# A minibinder for an acidic face of TsaE

The binder covers a largely helical surface where aspartates and glutamates surround a small patch of leucines. The target is TsaE, a tRNA threonylcarbamoyladenosine biosynthesis protein from an unclassified Robiginitalea.

Target sequence: MAEQLIYKLSKIDEVASKVMASKDPGIVCLRGPMGSGKTTLVKHCLKFLGIKDSGNSPTFGIVNEYSNNNVIAYHLDCYRLKTEEEALDFGIEEYLDSDKWVFIEWPSIIETLLPENRIEINIEILENSSRKLLLSQL

Starting binder, a minibinder of 83 residues: MIKVAEVTDKNGNSVVVYLDPDTGRFYVELTVNGKTTIKTATTKQELFLAFKEVRREISEAGIKDKEFEKGVYRVLREALKAA

The predicted pose of the binder on its target:
């Protein structure tokens, strides 16, 4: 199942609402070039969950944990990872199989470790500075 | 053969990894719903790919046991240490 959205960053709340339309927490992979708005989209998805504050990082900025009274979510930034073994070394499975929302930027470095059931987001920057986002449920 | 690592859930589903020390070949034995399949690997890259298939088969079988699924990642980690 796939859906395409075209938007300017000023409307990113609506895009986040669409991403979060699934009622069940799960894995959300965000792919796209630097500056495409991946981190901004994650922050707006977290806002949708009622999380207003910056998260805490238990793993030197690779894993960021966010919570309010009722919800825990994770934001994984894989940009600095060198290998999939490194991900296993810090126990990435504790996040991947947590039953929480897990937003993953730069997931290609851990491609073979990703769960089969996940949301895939591919963002490209259009010539007029709009974003084209493909949203798929695997 | 050397048993490198294993994980089993409460329903008898399991992943077991063996290493043949004479050849360096790994055997990844997946048992789901009473049916056993075996994948082989001789490199770390092949282990990653074999375990991707293992997780796909577990998912296709409808198994949703988080501790078992995390255990599969841990079995992979142990196999990589032996590679």
């Amino acid at each position: 199942m796939a859906e395409q959205l075209i938007y300017k960053l000023s409307k990113i709340d609506e895009v986040a609402s669409k991403v979060m339309a699934s009622k069940d927490p799960g894995i959300v992979c965000l792919r796209g070039p630097m500056g495409s708005g991946k981190t901004t989209l994650v922050k707006h998805c977290l806002k949708f969950l009622g999380i207003k504050d910056s998260g805490n990082s238990p793993t030197f900025g690779i894993v960021n944990e966010y919570s309010n009274n009722n919800v825990i979510a994770y934001h994984l930034d894989c940009y600095r990872l060198k290998t999939e073994e490194e991900a296993l070394d810090f126990g990435i499975e504790e996040y991947l199989d947590s039953d929480k929302w897990v937003f993953i930027e730069w997931p290609s470095i851990i491609e073979t470790l990703l769960p089969e059931n996940r949301i895939e987001i591919n963002i490209e920057i259009l010539e007029n500075s709009s974003r084209k986002l493909l949203l798929s449920q695997l | 053969m050397i048993k490198v690592a294993e994980v089993t859930d409460k329903n008898g589903n399991s992943v077991v990894v063996y290493l043949d020390p004479d050849t360096g070949r790994f055997y990844v034995e997946l048992t789901v719903n009473g049916k056993t399949t075996i994948k082989t690997a001789t490199t770390k890259q092949e282990l990653f790919l074999a375990f991707k298939e293992v997780r796909r088969e577990i998912s296709e079988a409808g198994i949703k046991d988080k501790e078992f699924e995390k255990g599969v990642y841990r079995v992979l980690r142990e196999a990589l240490k032996a590679a």

All structures and binding outcomes here are computed, not measured. Residues numbered 84 and above belong to the target, and lower numbers to the binder, which meets it with two helices. Each mutant is made from, and compared with, the best design so far, called the incumbent.

## The acidic rim and the leucine patch

K66V replaces a second-helix lysine that touches the target's Asp97 and forms a salt bridge with Asp99. Is this mutant predicted to bind more tightly than the starting design?

Result: No, predicted binding is weaker. Val66 still touches Asp97 but loses Asp99, probably because a short, neutral side chain cannot pair with that carboxylate.

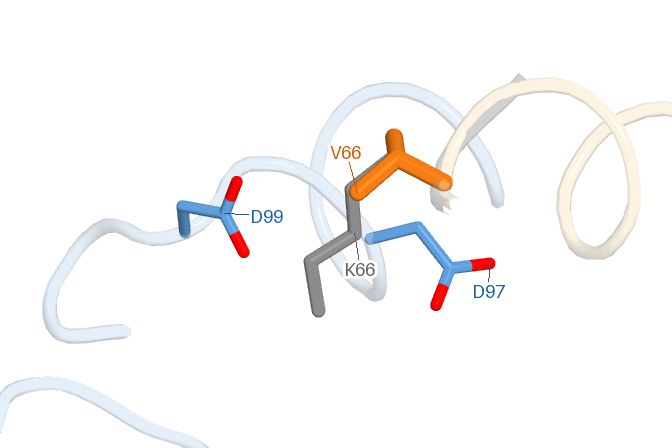
K66V beside Asp97 and Asp99, with the old side chain gray, the new one orange and target residues blue. Dashes in these pictures mark polar contacts in a single prediction; the discussion ignores those that don't recur across predictions.

F48L/K52L/L76F alters Phe48, which lies against the target's Glu84, Glu85, Leu88, Thr112 and Leu113; Lys52, which touches Thr112; and Leu76, which meets Leu88. Is predicted binding diminished?

Result: Yes, greatly. The mutant has no reliable placement on the target. Reshaping the hydrophobic contacts may be responsible, but no single substitution can be blamed.

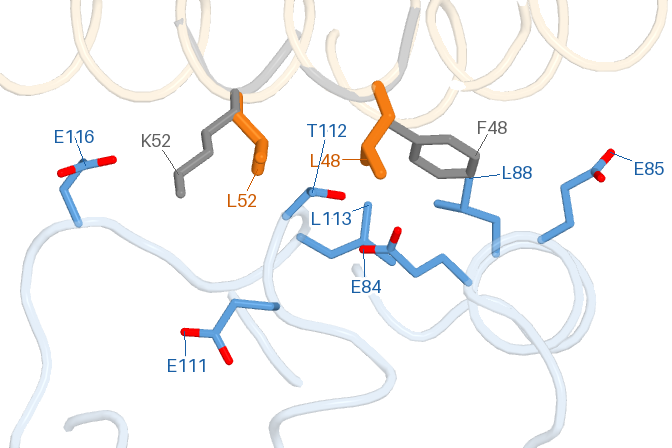
F48L and K52L near target Glu84, Leu88, Thr112 and Leu113.

L80S shortens a leucine late in the second helix that rests on the target's Glu85. Should we expect binding to stay intact or change?

Result: It is predicted to change for the better, and L80S becomes the incumbent. Ser80 only grazes Glu85 and Leu88. A small polar group may suit this charged edge better than leucine, though the contacts show no obvious gain.

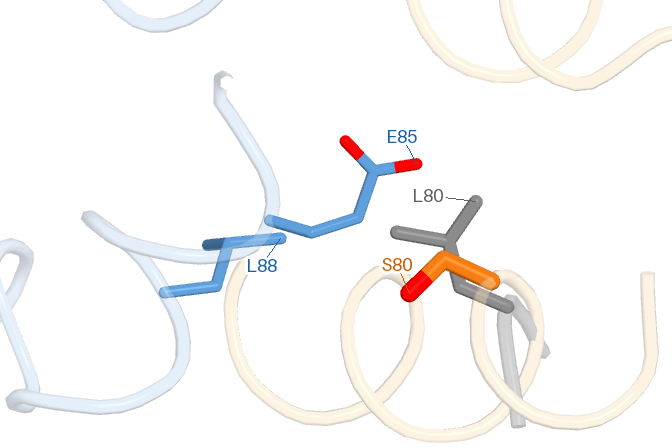
L80S with target Glu85 and Leu88.

R77K replaces a second-helix arginine that lies against the target's Leu88, hydrogen-bonds to its backbone and pairs with Glu93. Could it weaken the interaction?

Result: Yes, the predicted weakening is large. Lys77 keeps both Leu88 contacts but loses the salt bridge. Charge alone seems insufficient; arginine's longer reach and broad guanidinium group may engage neighboring oxygens more readily.

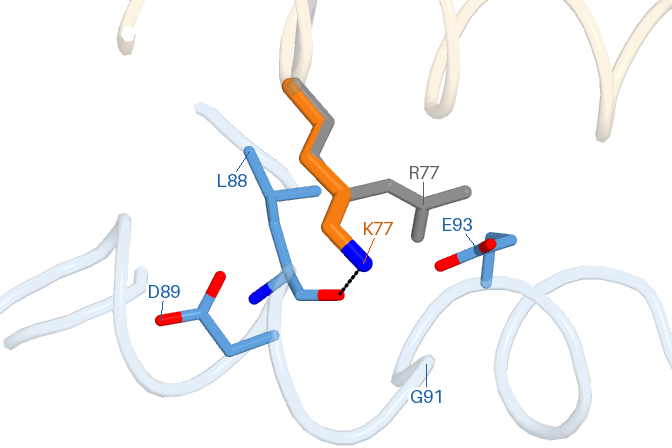
R77K with target Leu88, Asp89 and Glu93.

R56K/Y73W/R77K combines that substitution with changes to Arg56, paired with the target's Glu116, and Tyr73, which contacts Leu88, Glu93, Leu96 and Leu113 and hydrogen-bonds to the Leu113 backbone. Would it disrupt binding?

Result: Yes, modelled binding declines. Trp73 hydrogen-bonds to Asp97 instead and loses Leu96. Lys56 merely touches Glu116, while Lys77 reaches Glu93 but lacks the backbone bond. The binder's Lys52 gains a bond to the Glu111 backbone, but Arg55 and Lys70 shed contacts, suggesting a less snug fit overall.

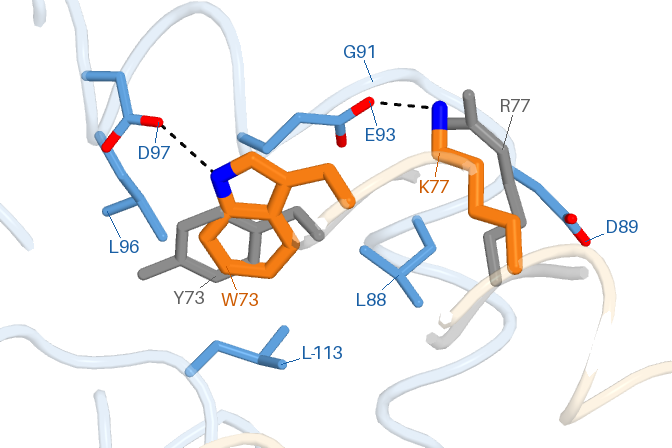
Y73W and R77K with target Leu88, Glu93, Leu96, Asp97 and Leu113.

R56K/E69K changes the arginine paired with the target's Glu116 and a second-helix glutamate close to the like-charged Asp97. Is it predicted to bind more tightly than the incumbent?

Result: Yes, predicted binding is tighter, and both substitutions carry forward. Lys69 forms a salt bridge with Asp97, and Lys56 only brushes Glu116. The binder's Arg77 trades its Glu93 bridge and backbone bond for a bridge to Asp89. Turning repulsion into attraction is a plausible cause, though E69K is not tested alone.

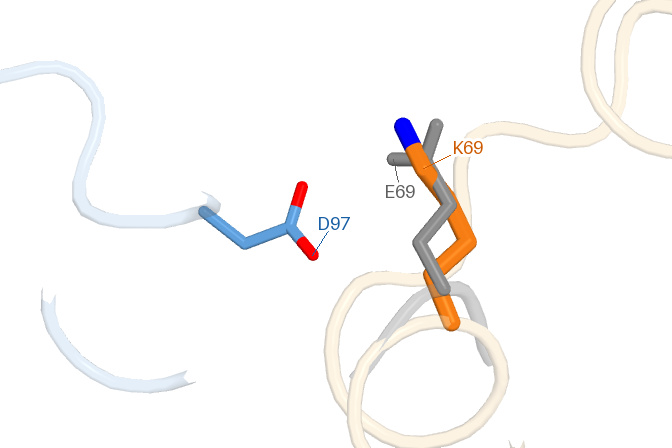
E69K with target Asp97.

## Around Leu88

F48Y/R77M adds a hydroxyl to the ring over the leucine patch and replaces the arginine touching the target's Leu88 and paired with Asp89. Is predicted binding diminished?

Result: Yes, severely, and no dependable complex emerges. The hydroxyl may be awkward to bury, and methionine cannot form a salt bridge; either could matter.

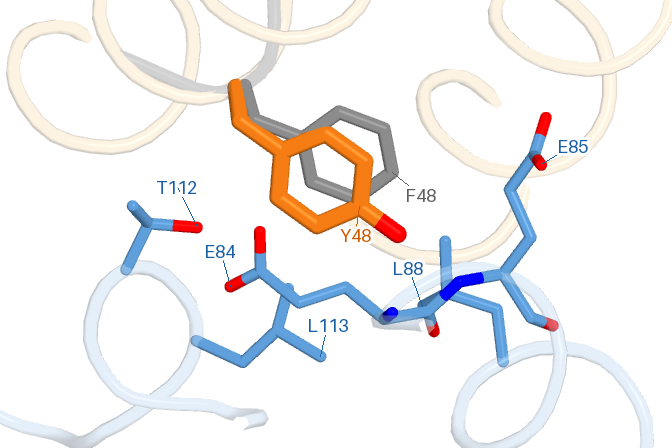
F48Y with target Glu84, Glu85, Leu88, Thr112 and Leu113.

F48L/S59A shrinks the same ring and changes a first-helix serine with no steady target contact. Should we expect binding to hold or change?

Result: It is predicted to change for the worse. Leu48 keeps only Glu84, and Ala59 stays clear of the target. Leucine is probably too small to span the patch.

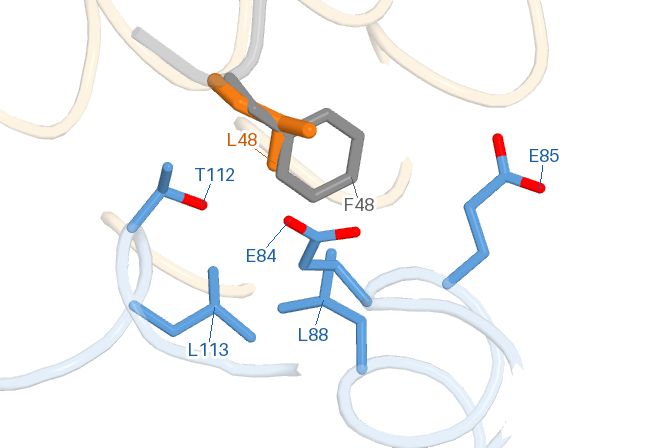
F48L with target Glu84, Glu85, Leu88, Thr112 and Leu113.

I2K/K66L/S80L changes Ile2, on a strand away from the target; Lys66, paired with the target's Asp99; and Ser80, grazing Glu85. Could it weaken the interaction?

Result: Yes, predicted binding is far weaker. The binder sits differently, with Leu66 on Glu85 and Leu80 on Asp97; Lys2 makes no steady contact. Hydrophobic residues at both ends of the second helix may leave its orientation poorly defined.

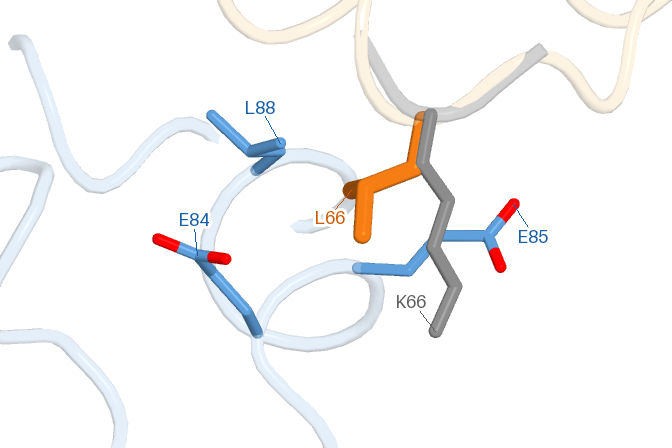
K66L with target Glu84, Glu85 and Leu88.

## The flanks of the leucine patch

R55K/K56R/R77Y changes Arg55, which hydrogen-bonds to the target's Thr112 backbone and touches Leu113; Lys56, brushing Glu116; and Arg77, on Leu88 and Asp89. Would it disrupt binding?

Result: Yes, badly, in a prediction that yields no trustworthy arrangement. Arginine at 56 is tolerated in earlier designs, so suspicion falls on positions 55 and 77.

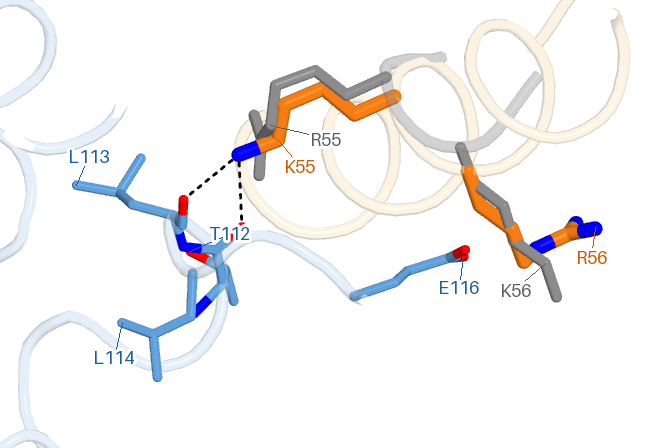
R55K and K56R with target Thr112, Leu113 and Glu116.

K44F/K52F/R77Y puts rings in place of Lys44, paired with the target's Glu85; Lys52, skimming Glu111, Thr112 and Glu116; and Arg77, paired with Asp89. Is tighter binding predicted?

Result: No, predicted binding is much weaker, with the placement uncertain. Stripping positive charges from a face that meets so many carboxylates is a likely cause.

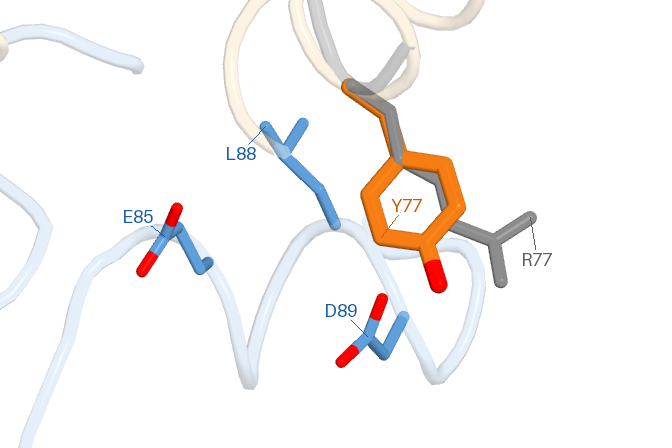
R77Y with target Glu85, Leu88 and Asp89.

R77Y/S80K replaces the partner of the target's Asp89 and puts a positive charge at the serine beside Glu85. Is predicted binding diminished?

Result: Yes, sharply, and the binder finds no convincing position. Net charge is unchanged, which suggests that the location and shape of the side chains also matter.

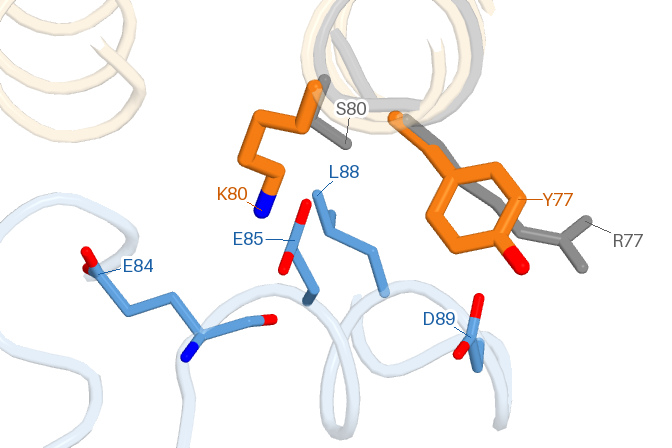
R77Y and S80K with target Glu84, Glu85, Leu88 and Asp89.

S59R/K70E/Y73R changes the noncontacting Ser59; Lys70, which lies among the target's Glu93, Glu94 and Asp97 and pairs with Glu94; and Tyr73, on the leucine patch. Should we expect binding to stay intact?

Result: No, it is predicted to become far worse, with no credible docking. Glu70 would face like charges, and Arg73 would bring a charge onto the leucines.

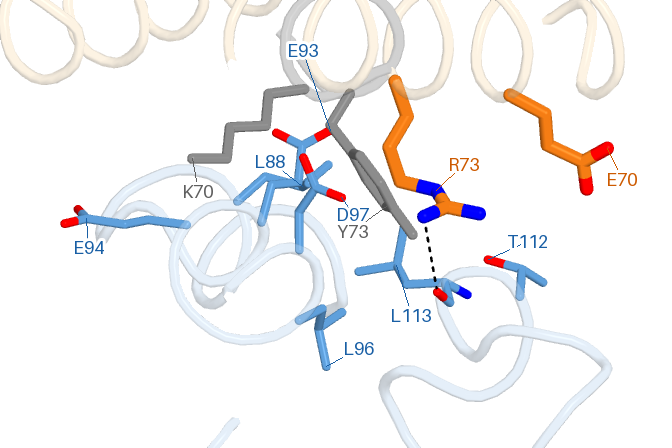
K70E and Y73R with target Leu88, Glu93, Glu94, Asp97 and Leu113.

R55L/K69E replaces the arginine bonded to the target's Thr112 backbone and the lysine paired with Asp97. Could it weaken the interaction?

Result: Yes, the predicted loss is large and the binding mode unresolved. Leucine's side chain cannot donate the hydrogen bond, and Glu69 presumably restores the repulsion.

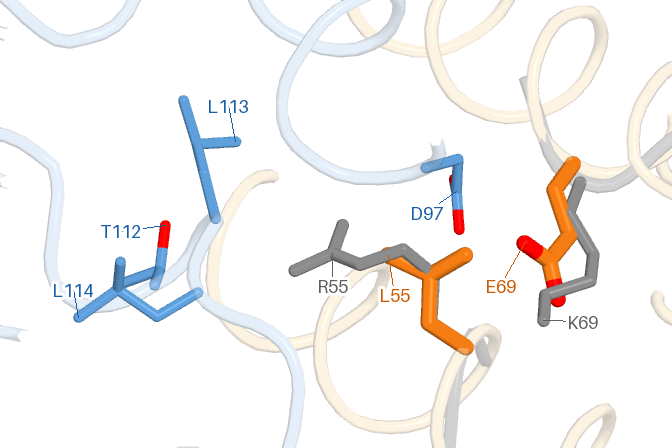
R55L and K69E with target Asp97, Thr112 and Leu113.

## The outer loops and the central contacts

I2K/K52A/E60R changes Ile2 and the first helix's Glu60, neither in steady contact, and trims Lys52, which skims the target's Glu111, Thr112 and Glu116. Would it disrupt binding?

Result: No, predicted binding improves, and this mutant becomes the incumbent. Ala52 sits against Thr112, Arg60 forms a salt bridge with Glu116, and Lys2 stays off the target. Closer packing and added charge attraction may both contribute.

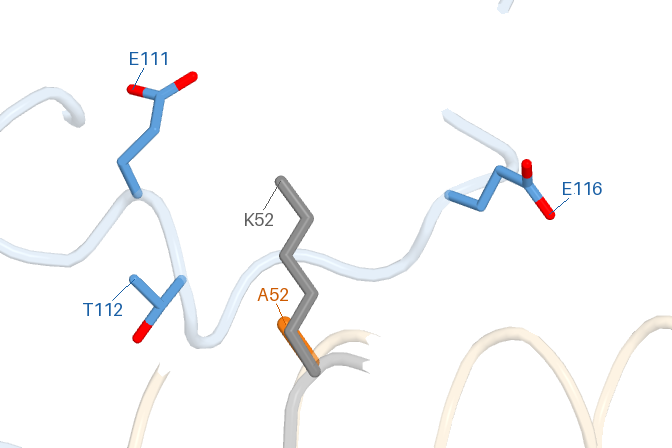
K52A with target Glu111, Thr112 and Glu116.

K44S/K66R changes the lysines paired with the target's Glu85 and Asp99, at opposite ends of the site. Is tighter binding predicted?

Result: No, modelled binding is far weaker, and no placement is dependable. Serine gives up the charge facing Glu85, but arginine at 66 may also fit poorly.

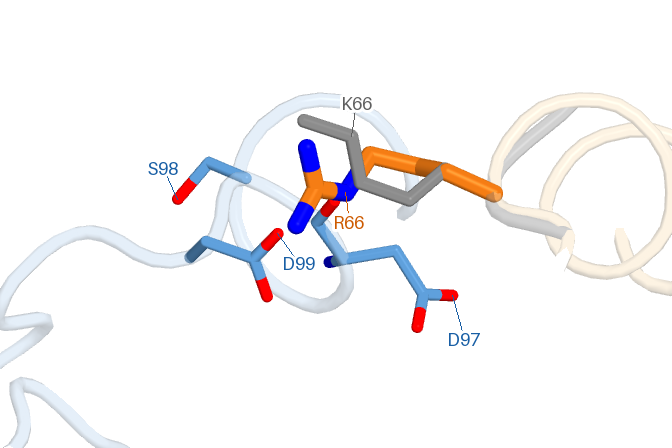
K66R with target Asp97, Ser98 and Asp99.

F48W enlarges the ring spanning the target's Glu84, Glu85, Leu88, Thr112 and Leu113. Is predicted binding diminished?

Result: Yes, greatly. Trp48 keeps the other contacts but loses Thr112, as does the binder's neighboring Leu49. The bulkier ring probably holds the first helix away from that threonine.

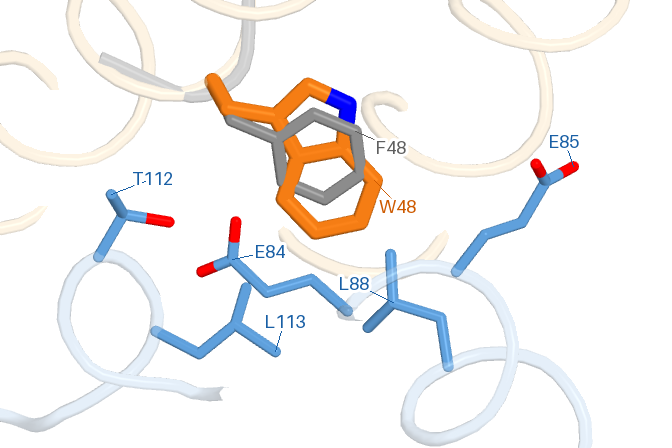
F48W with target Glu84, Glu85, Leu88, Thr112 and Leu113.

L49P/R60E/S80G changes Leu49, on the target's Thr112; Arg60, paired with Glu116; and Ser80, grazing Glu85. Should we expect binding to hold or change?

Result: A large change for the worse is predicted. Pro49 and Glu60 make no steady contact, Gly80 still grazes Glu85, and the binder's Arg77 regains Glu93. Beyond the lost contacts, proline and glycine may destabilize the helices.

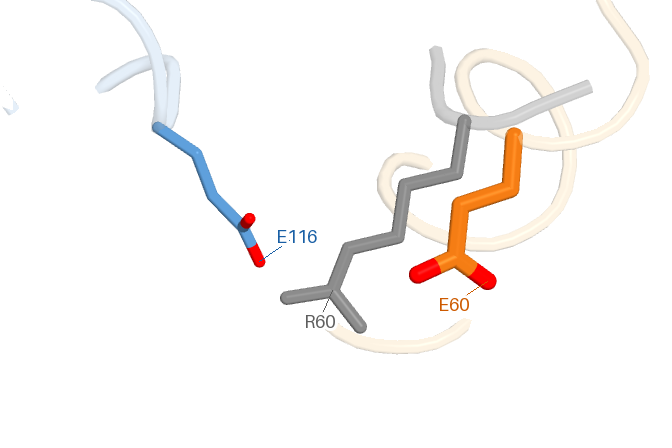
R60E with target Glu116.

F48L/K70Y/L76R changes Phe48 and Leu76, both against the target's Leu88, and Lys70, paired with Glu94. Could it weaken the interaction?

Result: Yes, predicted binding falls steeply, leaving no reliable model of the complex. Less hydrophobic cover for Leu88 and a missing charge near Glu94 are plausible reasons.

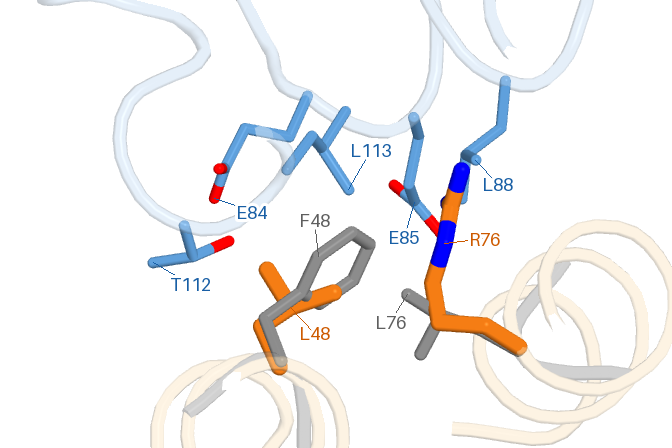
F48L and L76R with target Glu84, Glu85, Leu88 and Leu113.

## What the target asks of a binder

The best design overall carries I2K/K52A/R56K/E60R/E69K/L80S. Its predicted binding is far better than the starting design's, and its interface is modelled with confidence.

Final binder: MKKVAEVTDKNGNSVVVYLDPDTGRFYVELTVNGKTTIKTATTKQELFLAFAEVRKEISRAGIKDKEFKKGVYRVLREASKAA

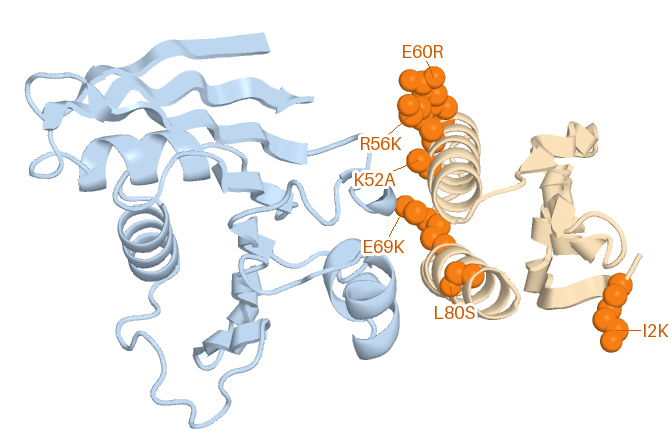
The final complex, with the target pale blue, the binder pale orange and side chains that differ from the start as orange spheres.

The predictions favor a closely fitted hydrophobic center. The binder's Phe48, Tyr73 and Leu76 cover the target's leucines, while Leu49 and Ala52 meet Thr112. Position 48 appears to need phenylalanine's size, with leucine too small and tryptophan too large. Tyr73 and Arg55 add hydrogen bonds to the target's backbone, although neither is tested alone.

Around that center, they favor positive side chains facing the target's acids: Lys44 to Glu85, Arg60 to Glu116, Lys66 to Asp99, Lys69 to Asp97, Lys70 to Glu94, Arg74 to Glu93 and Glu94, and Lys81 to Asp89. Arginine is preferred to lysine at 77, even though its partners vary and it finally just rests on Leu88. Serine is preferred to leucine at 80.

The predictions disfavor acidic residues facing this rim, hydrophobic replacements for its salt bridges, charges over the leucine patch and helix-breaking residues. Most of those warnings come from combined substitutions, so they are less certain than the preferences tested singly at positions 48, 66, 77 and 80.